Side-chain variants of a minibinder against dimethylmenaquinone methyltransferase

The starting design is a 65-residue minibinder that lays two helices across a largely helical face of bacterial dimethylmenaquinone methyltransferase. All structures and binding changes described here are computed, not measured in the lab.

Target sequence: MTPITERKAQLETRLAQLQDRLSQIEAELDSHEAKDWEEAATEREGDEVLEGMGLSGLQEIRMIEAALQRIAQGEYGFCAKCGAQIAEQRLDVLPFTPFCHSCAQ

Starting design: SSQAARRRRERRRRFAQMLIAEVRELYNNIRARGGRSPADQAKLARYARIMEKLKRLRERLAAMQ

The binder's first helix sets arginines against target Glu43, Asp47 and Glu51, then follows a hydrophobic strip through target Leu50, Leu55 and Leu58. Its second helix covers target Leu22 and Leu29 and offers basic side chains to the acids beside them. Each trial edits the reference, meaning the best design so far.

Trial 1 is R12Y+Y47G. Binder Arg12 forms a salt bridge with target Asp47 and rests on Glu43 and Leu50, while binder Tyr47 hydrogen-bonds to target Gln19. Introduced into the reference, the pair produces a large predicted loss in binding. No reliable pose emerges. The lost charge and a helix-weakening glycine are both plausible causes.

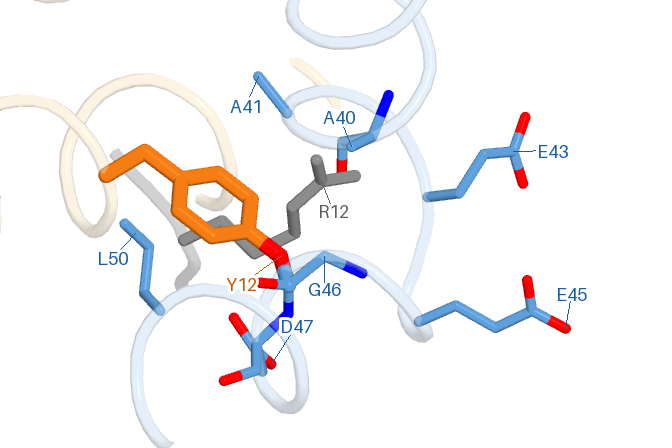
R12Y is shown near target Glu43, Asp47 and Leu50, with the old side chain gray, the new one orange and target residues blue. The close-ups each come from a single predicted structure, whose polar contacts are dashed; the text goes by what most predictions agree on, which may be fewer bonds.

Trial 2 is E22D+K53E. Binder Glu22 lies against target Leu55, Leu58 and Gln59, and binder Lys53 touches target Leu29 and pairs with Asp30. Introducing these edits is expected to lower binding sharply. The binder cannot be placed with confidence. Charge repulsion at position 53 may contribute, as may the shorter reach of aspartate.

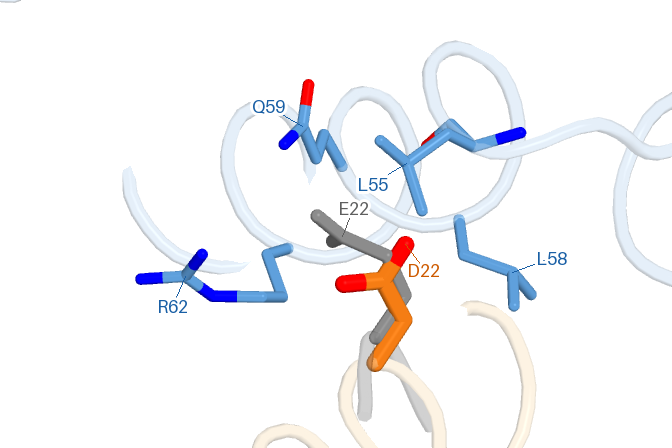
E22D is shown beside target Leu55, Leu58 and Gln59.

Trial 3 is R8F+F15W. Binder Arg8 pairs with target Glu43, and binder Phe15 sits on target Leu50, Glu51 and Leu55. What the pair does is boost predicted binding, and it enters the reference. Phe8 meets target Ala41 and Asp47, while Trp15 reaches target Ile25 and hydrogen-bonds to the Leu50 backbone. The larger ring and its NH donor may help, though neither edit is isolated here.

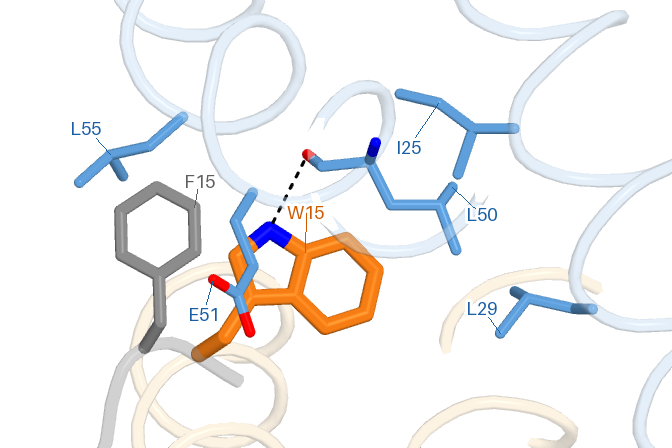
F15W is shown among target Ile25, Leu50 and Glu51.

Trial 4 is W15F+R56K. Binder Trp15 spans target Ile25, Leu50 and Glu51, whereas binder Arg56 only grazes target Glu33. Modelled binding by the variant trails that of the reference. Phe15 lacks the Ile25 contact and the backbone bond, and Lys56 remains marginal, so the smaller ring seems the likelier cause.

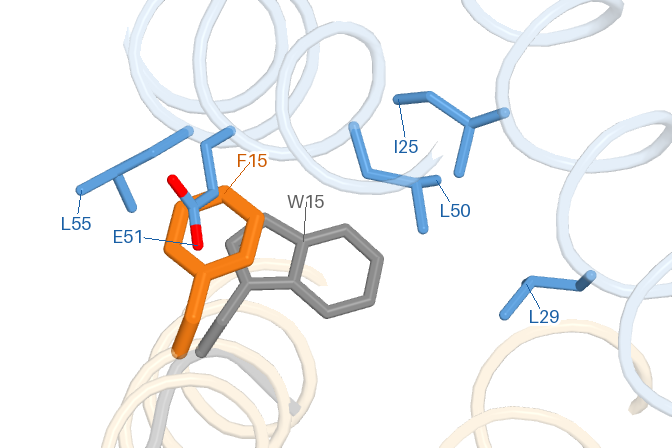
W15F is shown among target Ile25, Leu50 and Leu55.

Trial 5, R12N+W15V, replaces the same tryptophan and the binder arginine paired with target Asp47. In the reference, these edits produce a predicted loss in binding. Asn12 bonds to the backbone of target Leu50, and Val15 touches Leu50 and Glu51 but falls short of Ile25. Reduced packing, the missing salt bridge or both could account for it.

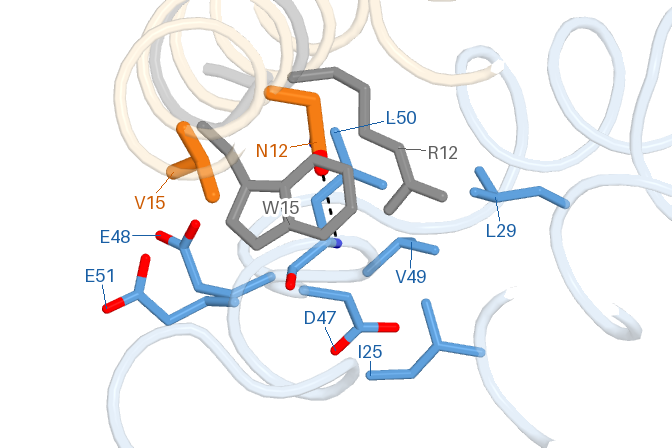
R12N+W15V is shown near target Ile25, Asp47 and Leu50.

Trial 6 is K43V+Y47W, on the second helix. Binder Lys43 pairs with target Glu65, and binder Tyr47 contacts target Gln19 and Leu22. Introducing both is predicted to lower binding greatly. Without a dependable pose, removing a charge pair and crowding the tyrosine's site are only possible explanations.

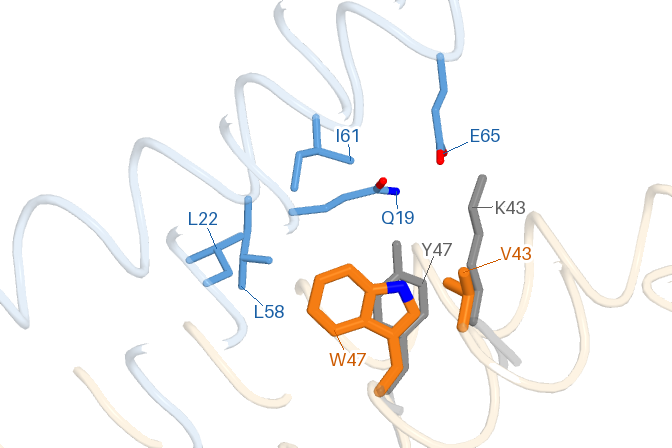
K43V+Y47W is shown near target Gln19, Leu22 and Glu65.

Trial 7 is K53E alone. Binder Lys53 now bridges target Glu26 and Asp30 while lying on Leu29. What the edit does is reduce computed binding. Glu53 keeps the Leu29 contact but loses both salt bridges, suggesting that this acidic patch needs a positive partner.

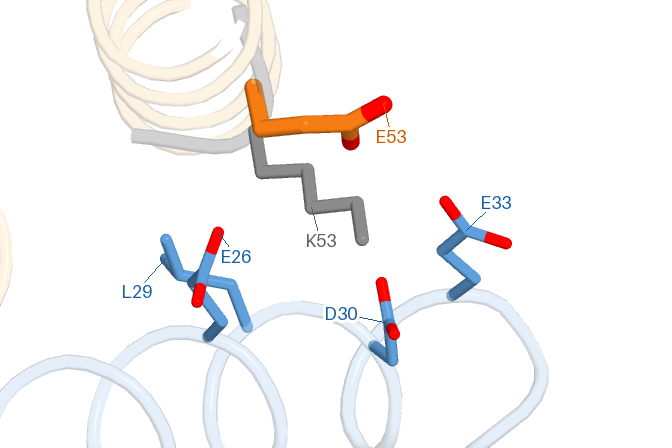
K53E is shown facing target Glu26, Leu29 and Asp30.

Trial 8 is F8L+L61Y. Binder Phe8 touches target Ala41 and Asp47, and binder Leu61 leans on Trp37 in a target loop. The variant's predicted binding falls behind that of the reference. Leu8 shifts to target Glu43, Tyr61 hydrogen-bonds to target Asp47, and binder Leu57 also leaves Trp37. Disturbed loop packing may matter, but the two edits cannot be separated.

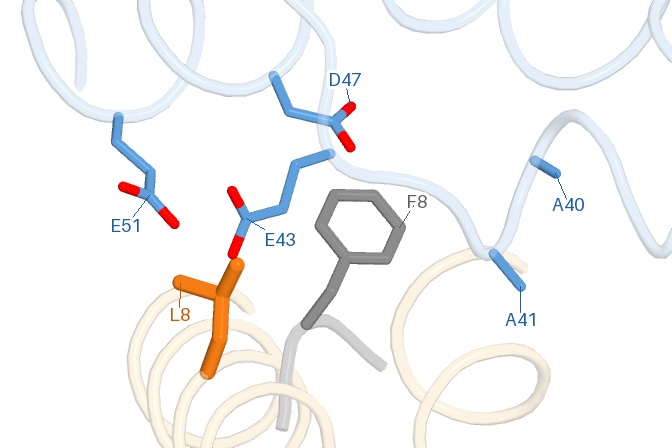
F8L is shown near target Ala41, Glu43 and Asp47.

Trial 9 is V23K+L26M. Binder Val23 brushes target Leu58, and binder Leu26 rests on target Ile61 and Arg62. Placed in the reference, the pair produces a large loss in modelled binding. The pose changes, with Lys23 pairing with target Glu26 and Met26 finding no lasting partner. A charge on the hydrophobic face probably disfavors the original arrangement.

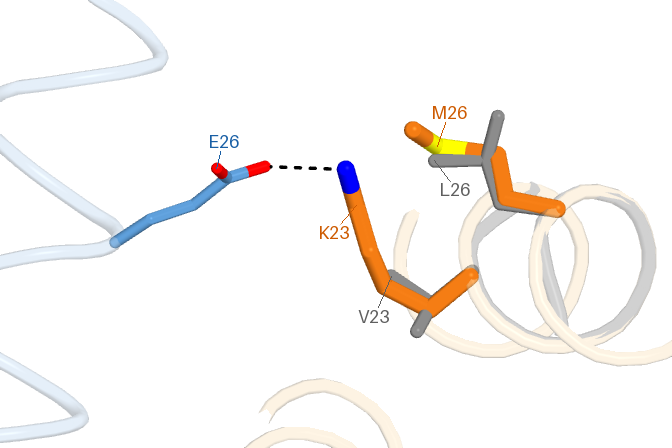
V23K+L26M is shown near target Glu26, with the old binder laid onto the new pose.

Trial 10 is R46K. Binder Arg46 hydrogen-bonds to target Gln19 and Ser23 and touches Leu22. Introducing lysine is predicted to raise binding, and the edit is carried forward. Lys46 keeps those contacts and adds packing against Ser23, while binder Arg49 and Lys53 settle against target Glu26 and Asp30, respectively. The slimmer side chain may let the helices fit more closely.

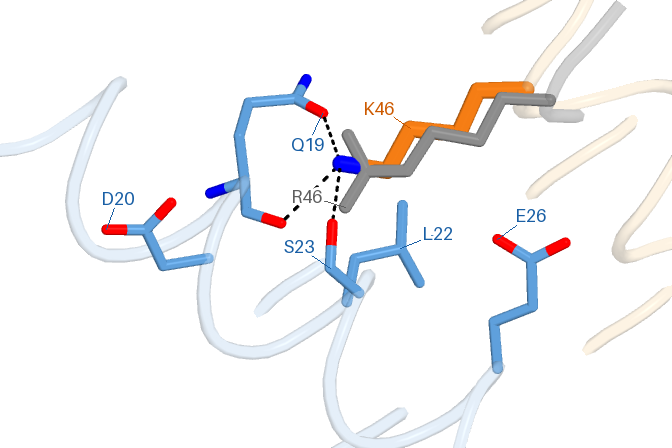
R46K is shown beside target Gln19, Leu22 and Ser23.

Trial 11 is E25R. Binder Glu25 forms a salt bridge with target Arg62. What the reversal does, basically, is leave predicted binding as it was, and the reference stays. Arg25 still lies against Arg62 despite the like charge, so this pairing appears to contribute little.

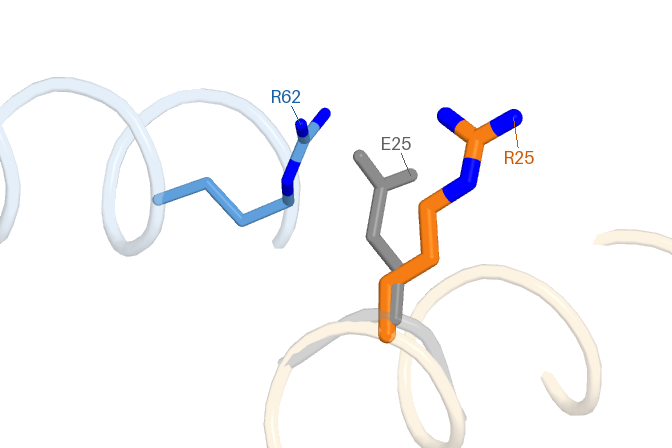
E25R is shown next to target Arg62.

Trial 12 is L57Y. Binder Leu57 contacts target Trp37. Computed binding by the variant resembles that of the reference, and the edit is not kept. Tyr57 lies on target Leu29 and Leu50 instead, and binder Leu61 loses Trp37, so gains and losses may cancel.

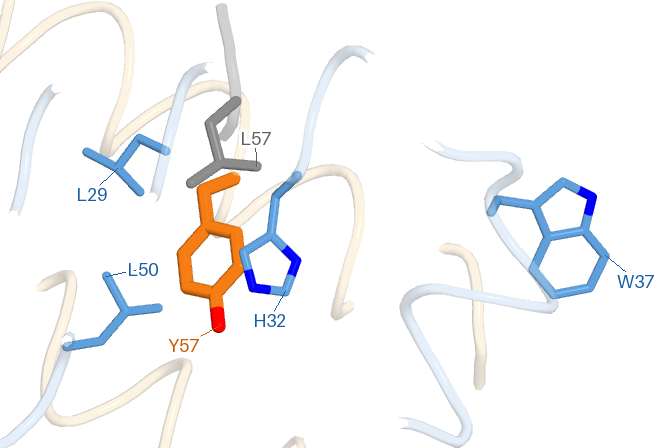
L57Y is shown among target Leu29, Trp37 and Leu50.

Trial 13, L19M+L57Y, combines that edit with one at binder Leu19, which sits on target Leu55 and Leu58. Together they produce a predicted gain in binding, and both enter the reference. Met19 touches the same leucines, Tyr57 meets target Leu29, His32 and Leu50, and binder Arg60 bonds to the target backbone at His32 and Lys35. Since L57Y alone is neutral, flexible methionine probably improves the fit, by itself or together with the tyrosine.

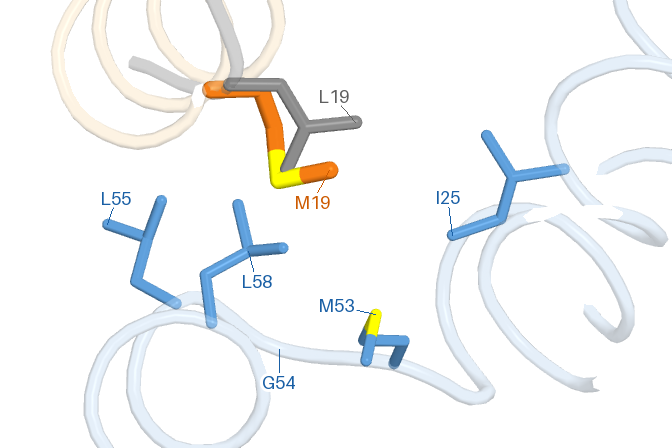
L19M is shown near target Met53, Leu55 and Leu58.

Trial 14 is E22V+K46R. Binder Glu22 covers target Leu55, Leu58 and Gln59, and binder Lys46 engages target Gln19, Leu22 and Ser23. Introducing the pair is expected to lower binding steeply. Val22 retains only Leu58 and Arg46 only Gln19, so thinner contact on both helices is a likely cause.

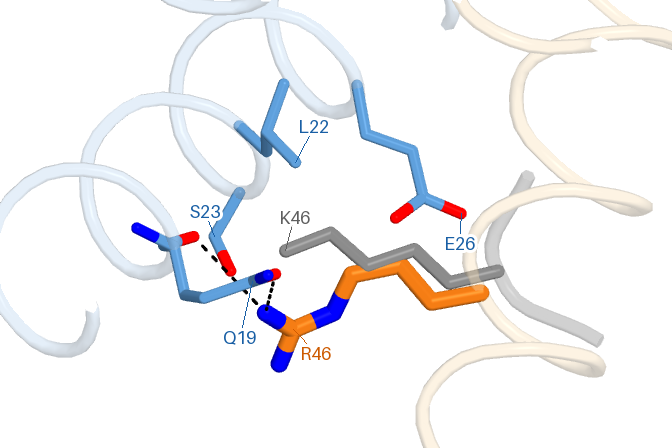
K46R is shown beside target Gln19, Leu22 and Ser23.

Trial 15 is V23L. Binder Val23 touches target Leu58. What the edit does is leave modelled binding about where it was, so valine stays. Leu23 also reaches target Leu22, suggesting room for a larger hydrophobic group but little need for one.

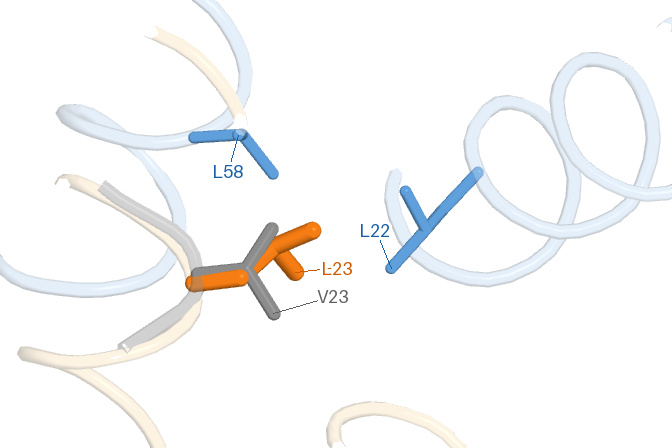
V23L is shown with target Leu22 and Leu58.

Trial 16 applies K53E to the current reference, where binder Lys53 still bridges target Glu26 and Asp30. Predicted binding by the variant trails far behind, and no trustworthy pose remains. Repulsion again seems likely, though the contacts do not explain why the penalty exceeds that in trial 7.

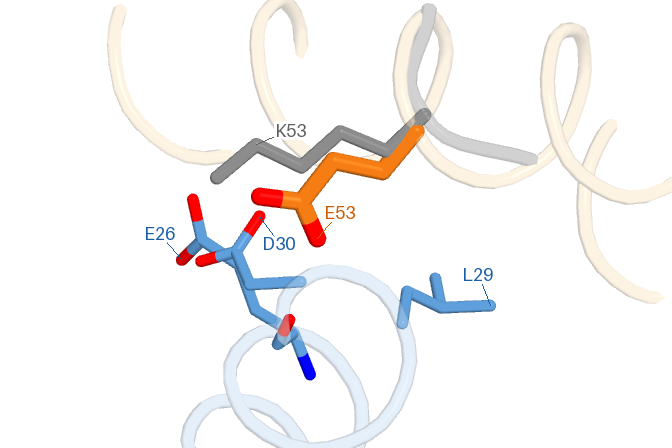
K53E is shown near target Glu26, Leu29 and Asp30, with the variant laid onto the earlier design's pose.

Trial 17 is R12L. Binder Arg12 pairs with target Asp47 and Glu51 and touches Leu50. Introduced into the reference, leucine produces no net change in predicted binding and is not adopted. Leu12 lies against both acids without salt bridges, implying that charge here is dispensable and may not explain trials 1 and 5.

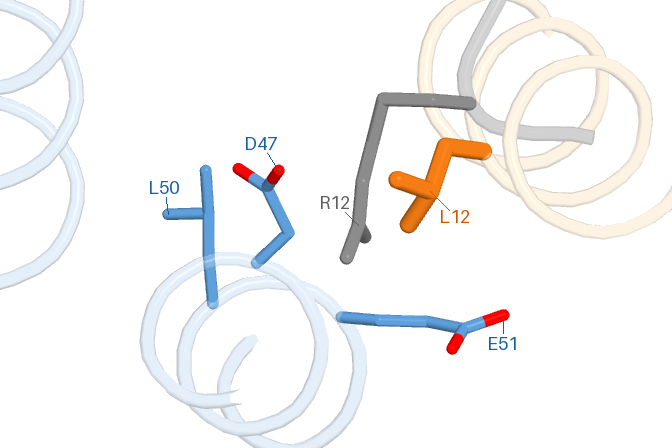
R12L is shown beside target Asp47, Leu50 and Glu51.

Trial 18 is F8R. Binder Phe8 rests on target Asp47. Restoring arginine is expected to leave binding intact, and the reference is unchanged. Arg8 sits near the like charge of target Arg44 at no evident cost, which points toward Trp15 as the more useful part of trial 3.

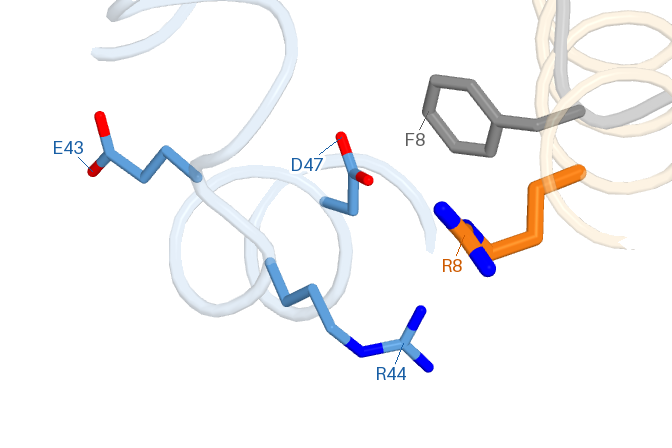
F8R is shown near target Glu43, Arg44 and Asp47.

Trial 19 is K46R alone. Binder Lys46 bonds to target Gln19 and Ser23 and lies against Leu22 and Ser23. What the edit does is reduce predicted binding, so lysine stays. Arg46 gains a salt bridge with target Glu26 but gives up the Ser23 packing, and binder Arg33 loses target Glu65. Taken with trial 10, this suggests that close fit outweighs an extra charge pair here.

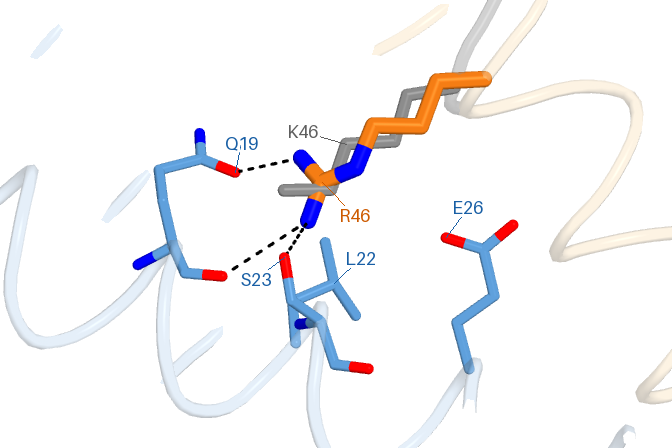
K46R is shown with target Gln19, Ser23 and Glu26.

The best design overall is the trial 13 variant, carrying R8F+F15W+L19M+R46K+L57Y. Its predicted binding far surpasses that of the start, and its interface is modelled with confidence.

Best design: SSQAARRFRERRRRWAQMMIAEVRELYNNIRARGGRSPADQAKLAKYARIMEKLKRYRERLAAMQ

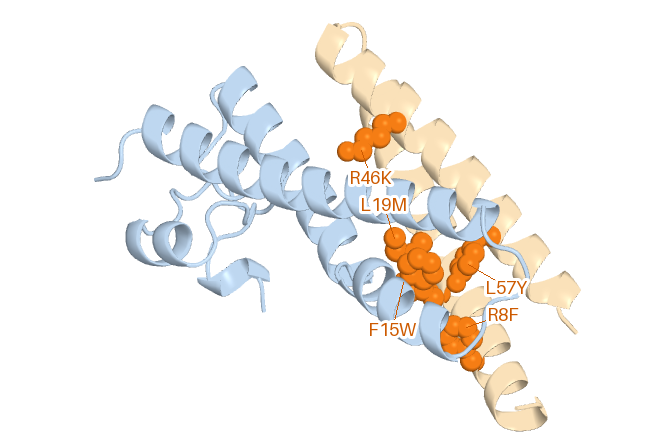
The whole complex is shown with the target pale blue, the binder pale orange and side chains that differ from the start as orange spheres.

On the binder's first helix, the predictions favor tryptophan at 15 against target Leu50 and methionine at 19 against target Leu55 and Leu58, the latter tested only with binder Tyr57. Valine or leucine suits position 23. Binder Glu22 and Leu26 are worth keeping, although the evidence comes from paired edits. Positions 8, 12 and 25 each tolerate a change of charge.

On the second helix, the clearest predicted preferences are lysine over arginine at 46, beside target Gln19 and Ser23, and a positive side chain at 53, facing target Glu26 and Asp30. Paired edits also support retaining binder Lys43 and Tyr47. The predictions argue most firmly against an acid at binder position 53, and more tentatively against a smaller residue at 15 or 22, a charge at 23, or glycine or tryptophan at 47.